Client: The target is the epsilon subunit of F0F1 ATP synthase from Thermosipho, and the binder is a nanobody.

Target sequence: MRLKIYYPNGLYFDKEVDIVTVRTEVGEMGILKDRAPIIAKLKVDKVIAKKNDEKFEYIVDDGFLHCDGENVIIITEDVKDEINPHEYLGG

Starting nanobody: QVQLVESGGGLVQAGGSLRLSCAASRRIFENYKMAWFRQAPGKEREFVAKIGRFFGFPTYGDSVKGRFTISRDNAEYLVYLQMDSLKPEDTAVYYCAAIKFFRRSLTEGSADYWGQGTQVTVSS

Structure prediction before any mutation:
């Protein structure tokens, strides 16, 4: 399945992945290929994607996820690479 | 130096409504996400609501969900907090805040700028 992450400056991430794990208002959710269609509001938290041995970790601001079984689309106010959890949003 | 000015606080009966306003400089309004916090006597300052600067996604604290609405007027550089179905527990000083960087959890330490606060008192 294809994960795309959009933020105001355009396309941040676009890659084929096996699983996407997100945090939503109702809890953590793992998304696999051919999942039933879903729209969910994301918490400000990690987005984790894996392809074989490769792992992609990002922190997203407020946003939404749309999944149609083939594509996972995230639209977020901002996105960054994950750093130390105590320092990942420095000011 | 204070860059945020709250207004609209006052005394209101339980079940009533009140709208708070926050005037911000253009630079702050355009470059920061805007938020409201509140502090009741003897308690720590708590997150109430925030609104994103691009898409305007709102987020609310659990105790105010469904009763409070945050909104923004981009032309006038104003952020509003519409407070409906007010309860005595909502009595607090309400602070406008500006936040540069997003965080998993918002605390008093998350804000870069604060207003002076406006008192809201809800009587039974």
């Amino acid at each position: 399945m294809r994960l795309k992450i959009y933020y105001p400056n355009g396309l941040y991430f676009d890659k084929e992945v096996d699983i996407v794990t997100v945090r939503t208002e109702v809890g953590e959710m793992g998304i696999l290929k051919d999942r039933a269609p879903i729209i969910a509001k994301l918490k400000v938290d990690k987005v984790i994607a894996k392809k074989n041995d490769e792992k992609f970790e990002y922190i997203v601001d407020d946003g939404f996820l749309h999944c149609d079984g083939e594509n996972v689309i995230i639209i977020t106010e901002d996105v960054k690479d994950e750093i130390n959890p105590h320092e990942y949003l420095g000011g | 130096q204070v860059q945020l000015v709250e207004s609209g606080g006052g005394l209101v009966q339980a079940g009533g409504s009140l709208r708070l306003s926050c005037a911000a400089s253009r630079r702050i309004f355009e470059n920061y996400k805007m938020a409201w916090f509140r502090q009741a006597p003897g308690k720590e300052r708590e997150f109430v609501a925030k609104i994103g600067r691009f898409f305007g996604f709102p987020t609310y604290g659990d105790s105010v969900k469904g009763r409070f609405t945050i909104s923004r007027d981009n032309a006038e550089y104003l952020v509003y907090l519409q407070m409906d179905s007010l309860k005595p527990e909502d009595t607090a000083v309400y602070y406008c805040a500006a936040i540069k960087f997003f965080r998993r959890s918002l605390t008093e330490g998350s804000a870069d700028y604060w207003g002076q606060g406006t008192q809201v008192t809800v009587s039974s």

What is the site like?

Consultant: It spans strands, loops and a helical stretch, mixing the target's acidic Asp61, Asp62, Glu77 and Asp78 with nonpolar residues such as Pro8, Val44, Ile59, Phe64 and Ile75. Numbering is sequential along each chain, without an antibody scheme. All structures and binding effects here are computed, and nothing is measured.

Client: The binder's Arg53, in CDR2, only grazes target Glu77. Would an Arg53 to Lys variant outcompete the starting design?

Consultant: Plausibly not; they are predicted to be evenly matched. Lys53 makes a backbone hydrogen bond to Glu77, apparently to little effect. The starting design remains the current lead.

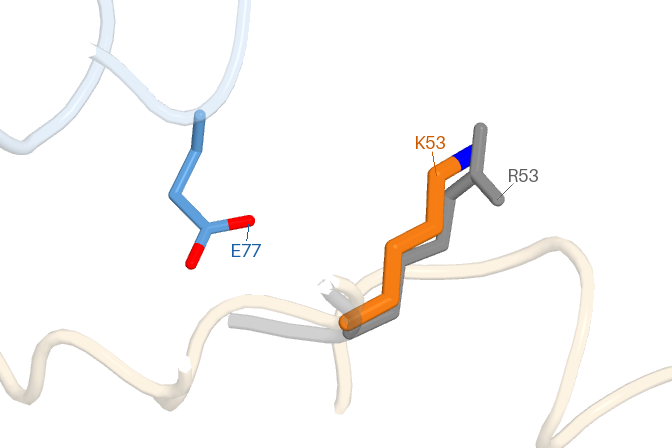
Arg53 to Lys beside target Glu77, with the old side chain gray, the new one orange and target residues blue. Dashes in these pictures mark polar contacts in a single prediction; some don't hold up in repeat predictions, and the text doesn't count them.

Client: Can Arg53 to Ser, which removes the charge, be regarded as beneficial?

Consultant: No, it is predicted to be inconsequential. Serine also just brushes target Glu77, while binder Lys33 gains contact with target Asp78. This side chain seems to matter little here, and Arg53 stays.

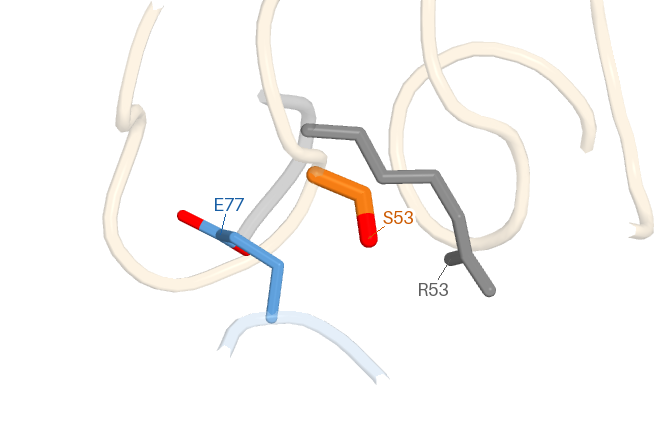
Arg53 to Ser beside target Glu77.

Client: In CDR3, Arg104 forms a salt bridge with target Asp45 but sits near the target's positive Arg23. What would you expect from Arg104 to Trp?

Consultant: Stronger predicted binding, making this the current lead. Trp104 lies against target Val44, Asp45 and Tyr88, and binder Phe101 gains contact with target Asp61 and Glu77. Covering nonpolar surface and relieving repulsion probably outweigh the lost salt bridge.

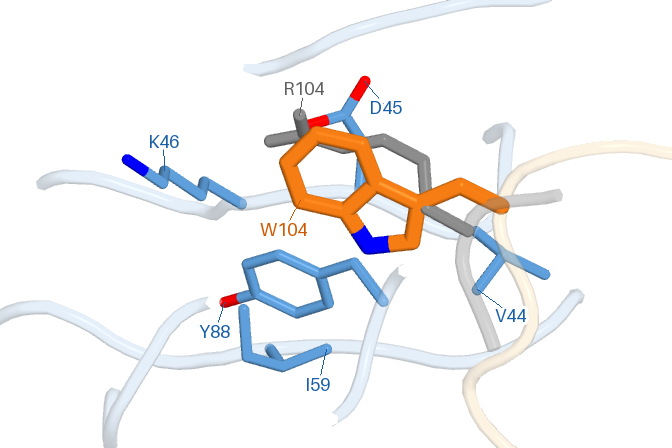
Arg104 to Trp among target Val44, Asp45 and Tyr88.

Client: Phe54, in CDR2, rests on target Pro8 and has a backbone hydrogen bond to Glu77. What happens to affinity with Phe54 to Asp?

Consultant: Predicted affinity falls sharply, and no reliable binding arrangement emerges. Trading a ring for a negative charge near target Glu77 may be too costly, at least in this version of the binder.

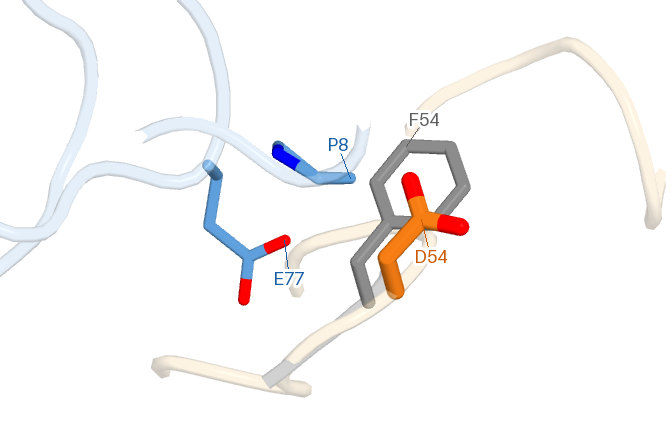
Phe54 to Asp beside target Pro8 and Glu77.

Client: Gly56, in the same loop, also makes a backbone hydrogen bond to target Glu77. Tell me if Gly56 to Leu compromises binding.

Consultant: Yes, modelled binding is compromised. The hydrogen bond survives, so the contacts don't explain it. Perhaps the loop needs a backbone shape that glycine adopts more easily.

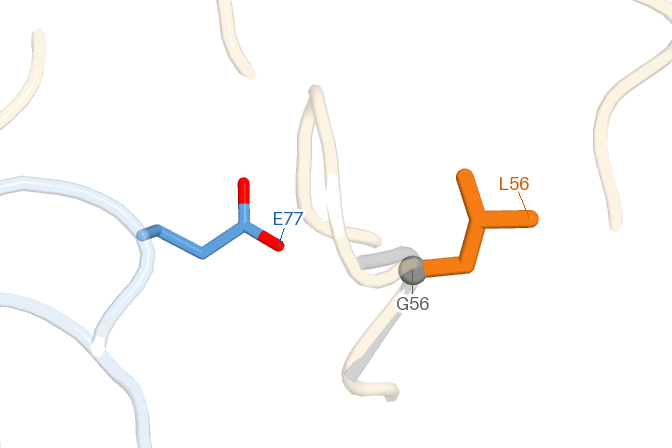
Gly56 to Leu beside target Glu77.

Client: CDR2's Phe57 covers target Asp62, Gly63, Phe64, Ile75 and Glu77. True or false: Phe57 to Leu would cost some binding.

Consultant: True, and the predicted loss is large. Leucine keeps the first three contacts but misses target Ile75 and Glu77. The broader ring seems necessary to span both stretches of the target.

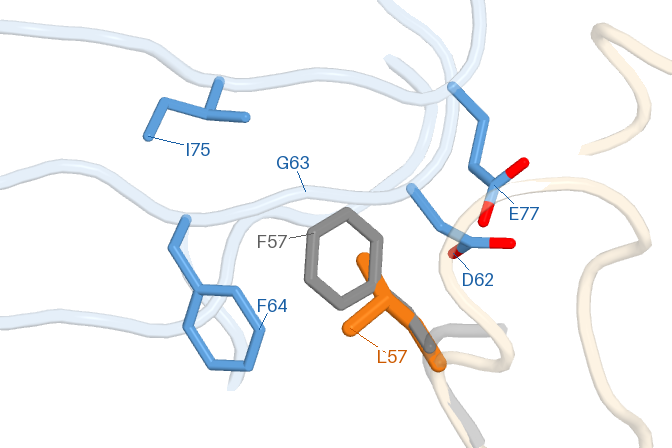
Phe57 to Leu among target Asp62, Gly63, Phe64, Ile75 and Glu77.

Client: Lys33, in CDR1, forms salt bridges with target Asp61 and Asp62. Would a Lys33 to Glu variant outcompete the current lead?

Consultant: No, it is predicted to lose by a wide margin and cannot be placed on the target with confidence. Reversing the charge probably turns attraction to those aspartates into repulsion.

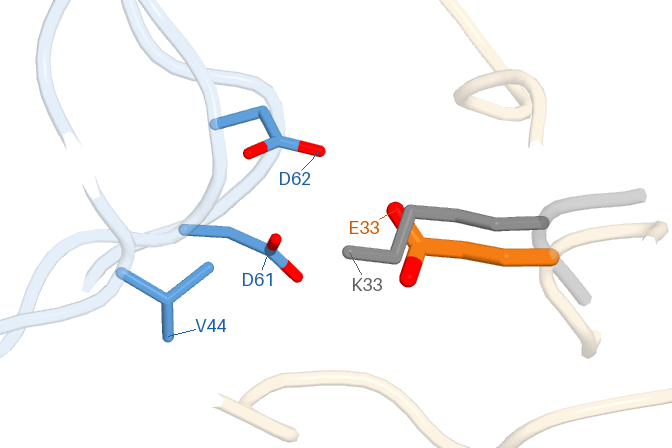
Lys33 to Glu near target Val44, Asp61 and Asp62.

Client: CDR2's Phe55 contacts target Tyr7, Pro8, Ile75, Thr76 and Glu77. Is Phe55 to Ile beneficial?

Consultant: No, it is computed to be detrimental. The binder shifts, and isoleucine meets target Gly63, Ile75 and Glu77, keeping a backbone hydrogen bond but losing Tyr7, Pro8 and Thr76. A smaller, branched side chain apparently fills this patch less well.

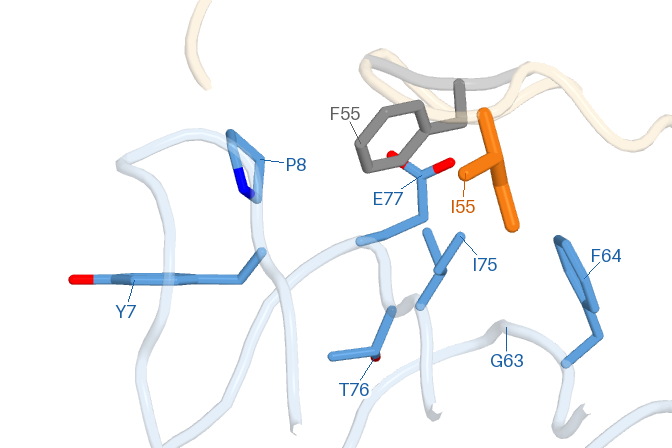
Phe55 to Ile among target Tyr7, Pro8, Gly63, Ile75, Thr76 and Glu77.

Client: Back to binder Gly56 and its backbone bond to target Glu77: what would you expect Gly56 to Val to do to binding?

Consultant: I would expect it to weaken it. Valine loses that bond, and neighbouring Phe55 comes away from target Tyr7 and Pro8. Together with leucine, this suggests the loop accommodates bulk poorly here.

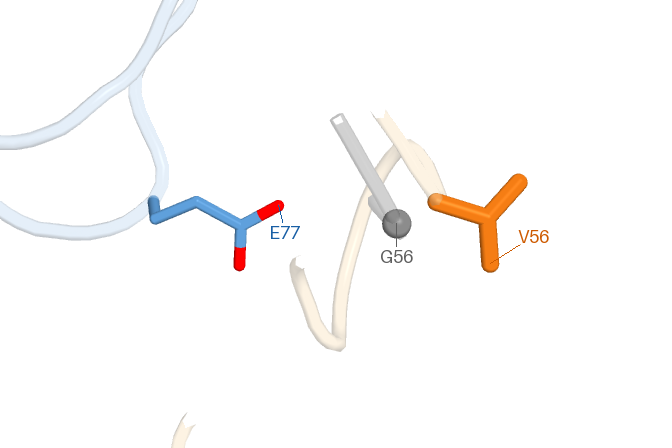
Gly56 to Val beside target Glu77.

Client: Arg103, in CDR3, only skims target Val44 and Gly90. What happens to affinity when Arg103 to Trp is introduced?

Consultant: Computed affinity falls steeply, leaving no dependable picture of the complex. Such light contacts don't explain that. The ring may disturb the loop, or the positive charge may help near an acidic site.

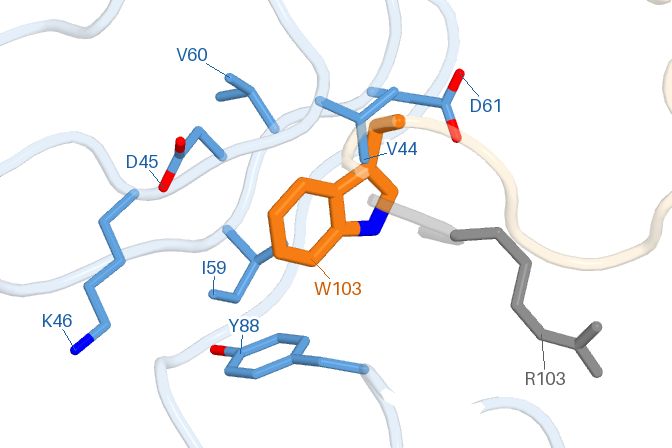
Arg103 to Trp, overlaid on the earlier design's pose, near target Val44, Asp45, Asp61 and Tyr88.

Client: Its neighbour Phe102 sits against target Ile59 through Asp61 and Asp78 through Lys80, with a backbone hydrogen bond to Asp61. Does Phe102 to Trp compromise binding?

Consultant: Yes, predicted binding suffers. The binder moves, and tryptophan retains only target Ile59 and Lys80. Binder Arg53 gains a salt bridge to target Asp78, but binder Lys50 loses its own to Asp62. The larger ring probably cannot sit in the same space.

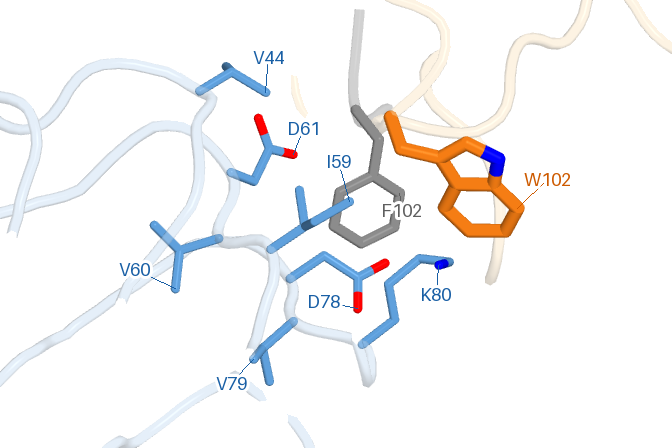
Phe102 to Trp among target Ile59, Asp61, Asp78 and Lys80.

Client: Gly52, in CDR2, hardly reaches target Glu77. True or false: Gly52 to Asn would cost some binding.

Consultant: True; much of the predicted binding is lost, and the binder's placement becomes uncertain. That faint contact offers no explanation, but an added side chain might crowd or reshape CDR2.

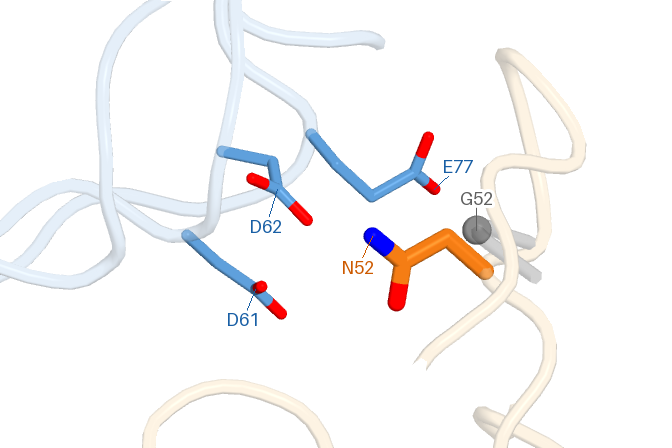
Gly52 to Asn near target Asp61, Asp62 and Glu77.

Client: Binder Phe55 spans the target's Tyr7, Pro8 and Ile75 patch, while CDR3's Phe101 touches target Asp61, Glu77 and Asp78. Would Phe55 to Leu with Phe101 to Gln outcompete the current lead?

Consultant: No, the pair is expected to lose. Leu55 gains target Phe64 but gives up Tyr7 and Pro8, and Gln101 keeps only target Asp78. The first loss echoes the isoleucine variant, though neither change can be blamed separately.

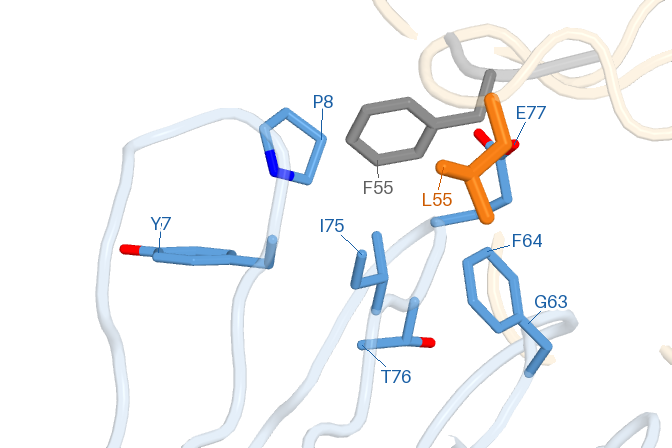
Phe55 to Leu among target Tyr7, Pro8, Phe64, Ile75 and Glu77.

Client: Given how binder Phe102 spans the target stretches around Val60 and Val79, can Phe102 to Met be regarded as beneficial?

Consultant: No, it is predicted to be severely detrimental, with no convincing bound arrangement. Since both a larger ring and a flexible chain fare worse, phenylalanine's particular shape seems to matter.

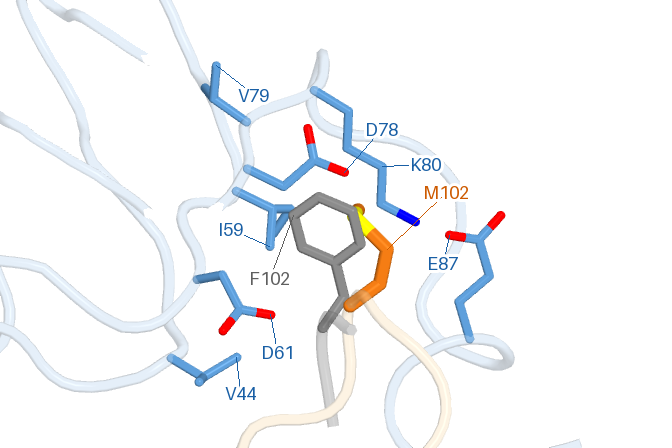
Phe102 to Met, overlaid on the earlier design's pose, among target Ile59, Asp61, Val79 and Lys80.

Client: Ser105, in CDR3, has no consistent contact with the target. What should Ser105 to Arg do to binding?

Consultant: Weaken it greatly, according to the prediction, which yields no trustworthy complex. No lost contact of serine accounts for this; a long, charged side chain may unsettle CDR3.

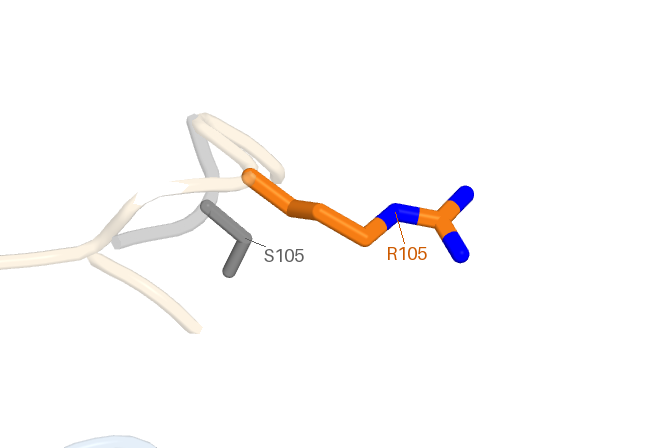
Ser105 to Arg, overlaid on the earlier design's pose, with no target residue close enough to draw.

Client: Binder Phe101 leans on target Asp61, Glu77 and Asp78. What happens to affinity with Phe101 to Met?

Consultant: Predicted affinity rises, and this becomes the current lead, with Trp104 retained. Met101 keeps target Asp61 and Glu77. Binder Arg53 gains a salt bridge to target Asp78 and binder Phe57 a backbone hydrogen bond to Glu77, although binder Lys33 loses its bridge to Asp62. A slimmer nonpolar chain may let CDR2 settle better.

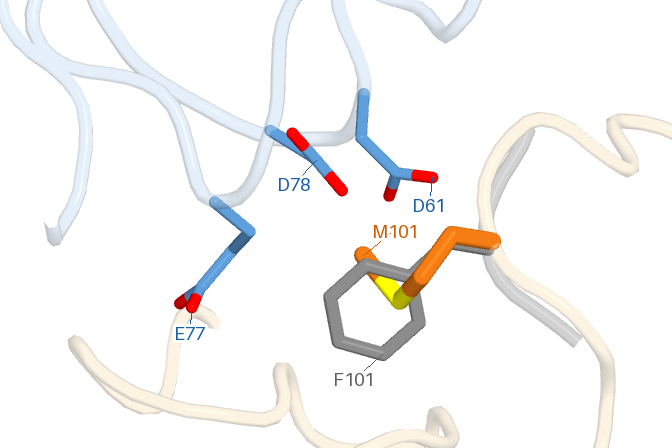
Phe101 to Met beside target Asp61, Glu77 and Asp78.

Client: Binder Phe54 still meets target Pro8 and Glu77, and binder Ser105 has no steady partner. Tell me if Phe54 to Asp with Ser105 to Asn compromises binding.

Consultant: It doesn't; predicted binding strengthens, and both changes enter the current lead. Asp54 keeps the contact with target Pro8 and the backbone bond to Glu77, despite their like charges. Asn105 grazes target Leu89, binder Trp104 now rests against that leucine, and binder Phe57 adds target Thr76. Asp54 fares badly in the earlier background, so Met101 or Asn105 may help accommodate it. Neither new change can be credited alone.

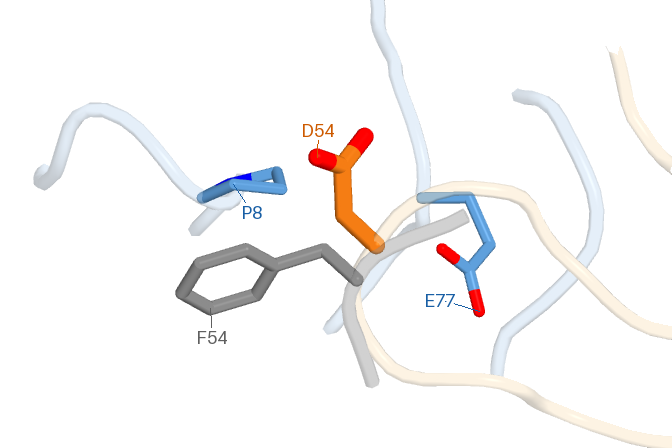
Phe54 to Asp next to target Pro8 and Glu77.

Client: Which design is best overall?

Consultant: The one carrying Asp54, Met101, Trp104 and Asn105. It is predicted to bind far better than the start, with moderate confidence in its interface.

Its sequence: QVQLVESGGGLVQAGGSLRLSCAASRRIFENYKMAWFRQAPGKEREFVAKIGRDFGFPTYGDSVKGRFTISRDNAEYLVYLQMDSLKPEDTAVYYCAAIKMFRWNLTEGSADYWGQGTQVTVSS

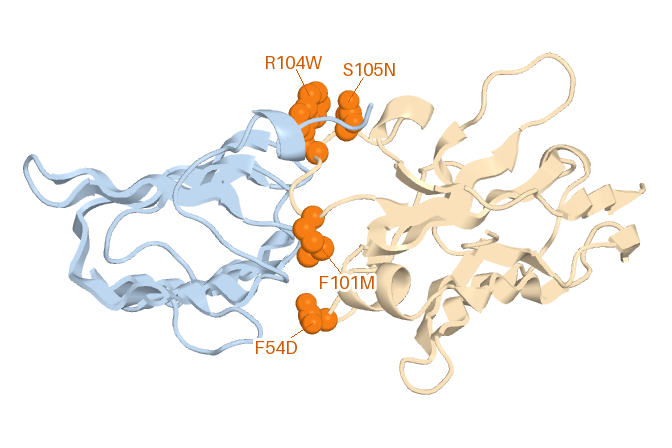
The whole final complex, with the target pale blue, the binder pale orange and side chains that differ from the start as orange spheres.

Client: So what does this target want from a binder?

Consultant: The predictions favor well-fitted rings supported by positive charges. Binder Phe55 and Phe57 cover the target surface around Pro8, Phe64 and Ile75, and binder Phe102 lies against the stretches around target Val60 and Val79. Backbone hydrogen bonds tie CDR2 to target Glu77, while binder Lys33, Lys50 and Arg53 pair with target Asp61, Asp62 and Asp78, respectively. In CDR3, they favor flexible methionine at 101 and tryptophan at 104, facing target Val44, Tyr88 and Leu89.

On the binder, they argue against reversing the charge of Lys33, replacing those three phenylalanines, enlarging Gly52 or Gly56, and putting tryptophan at 103 or arginine at 105. Asp54 is favored only alongside Met101 and Asn105, so those are best kept together.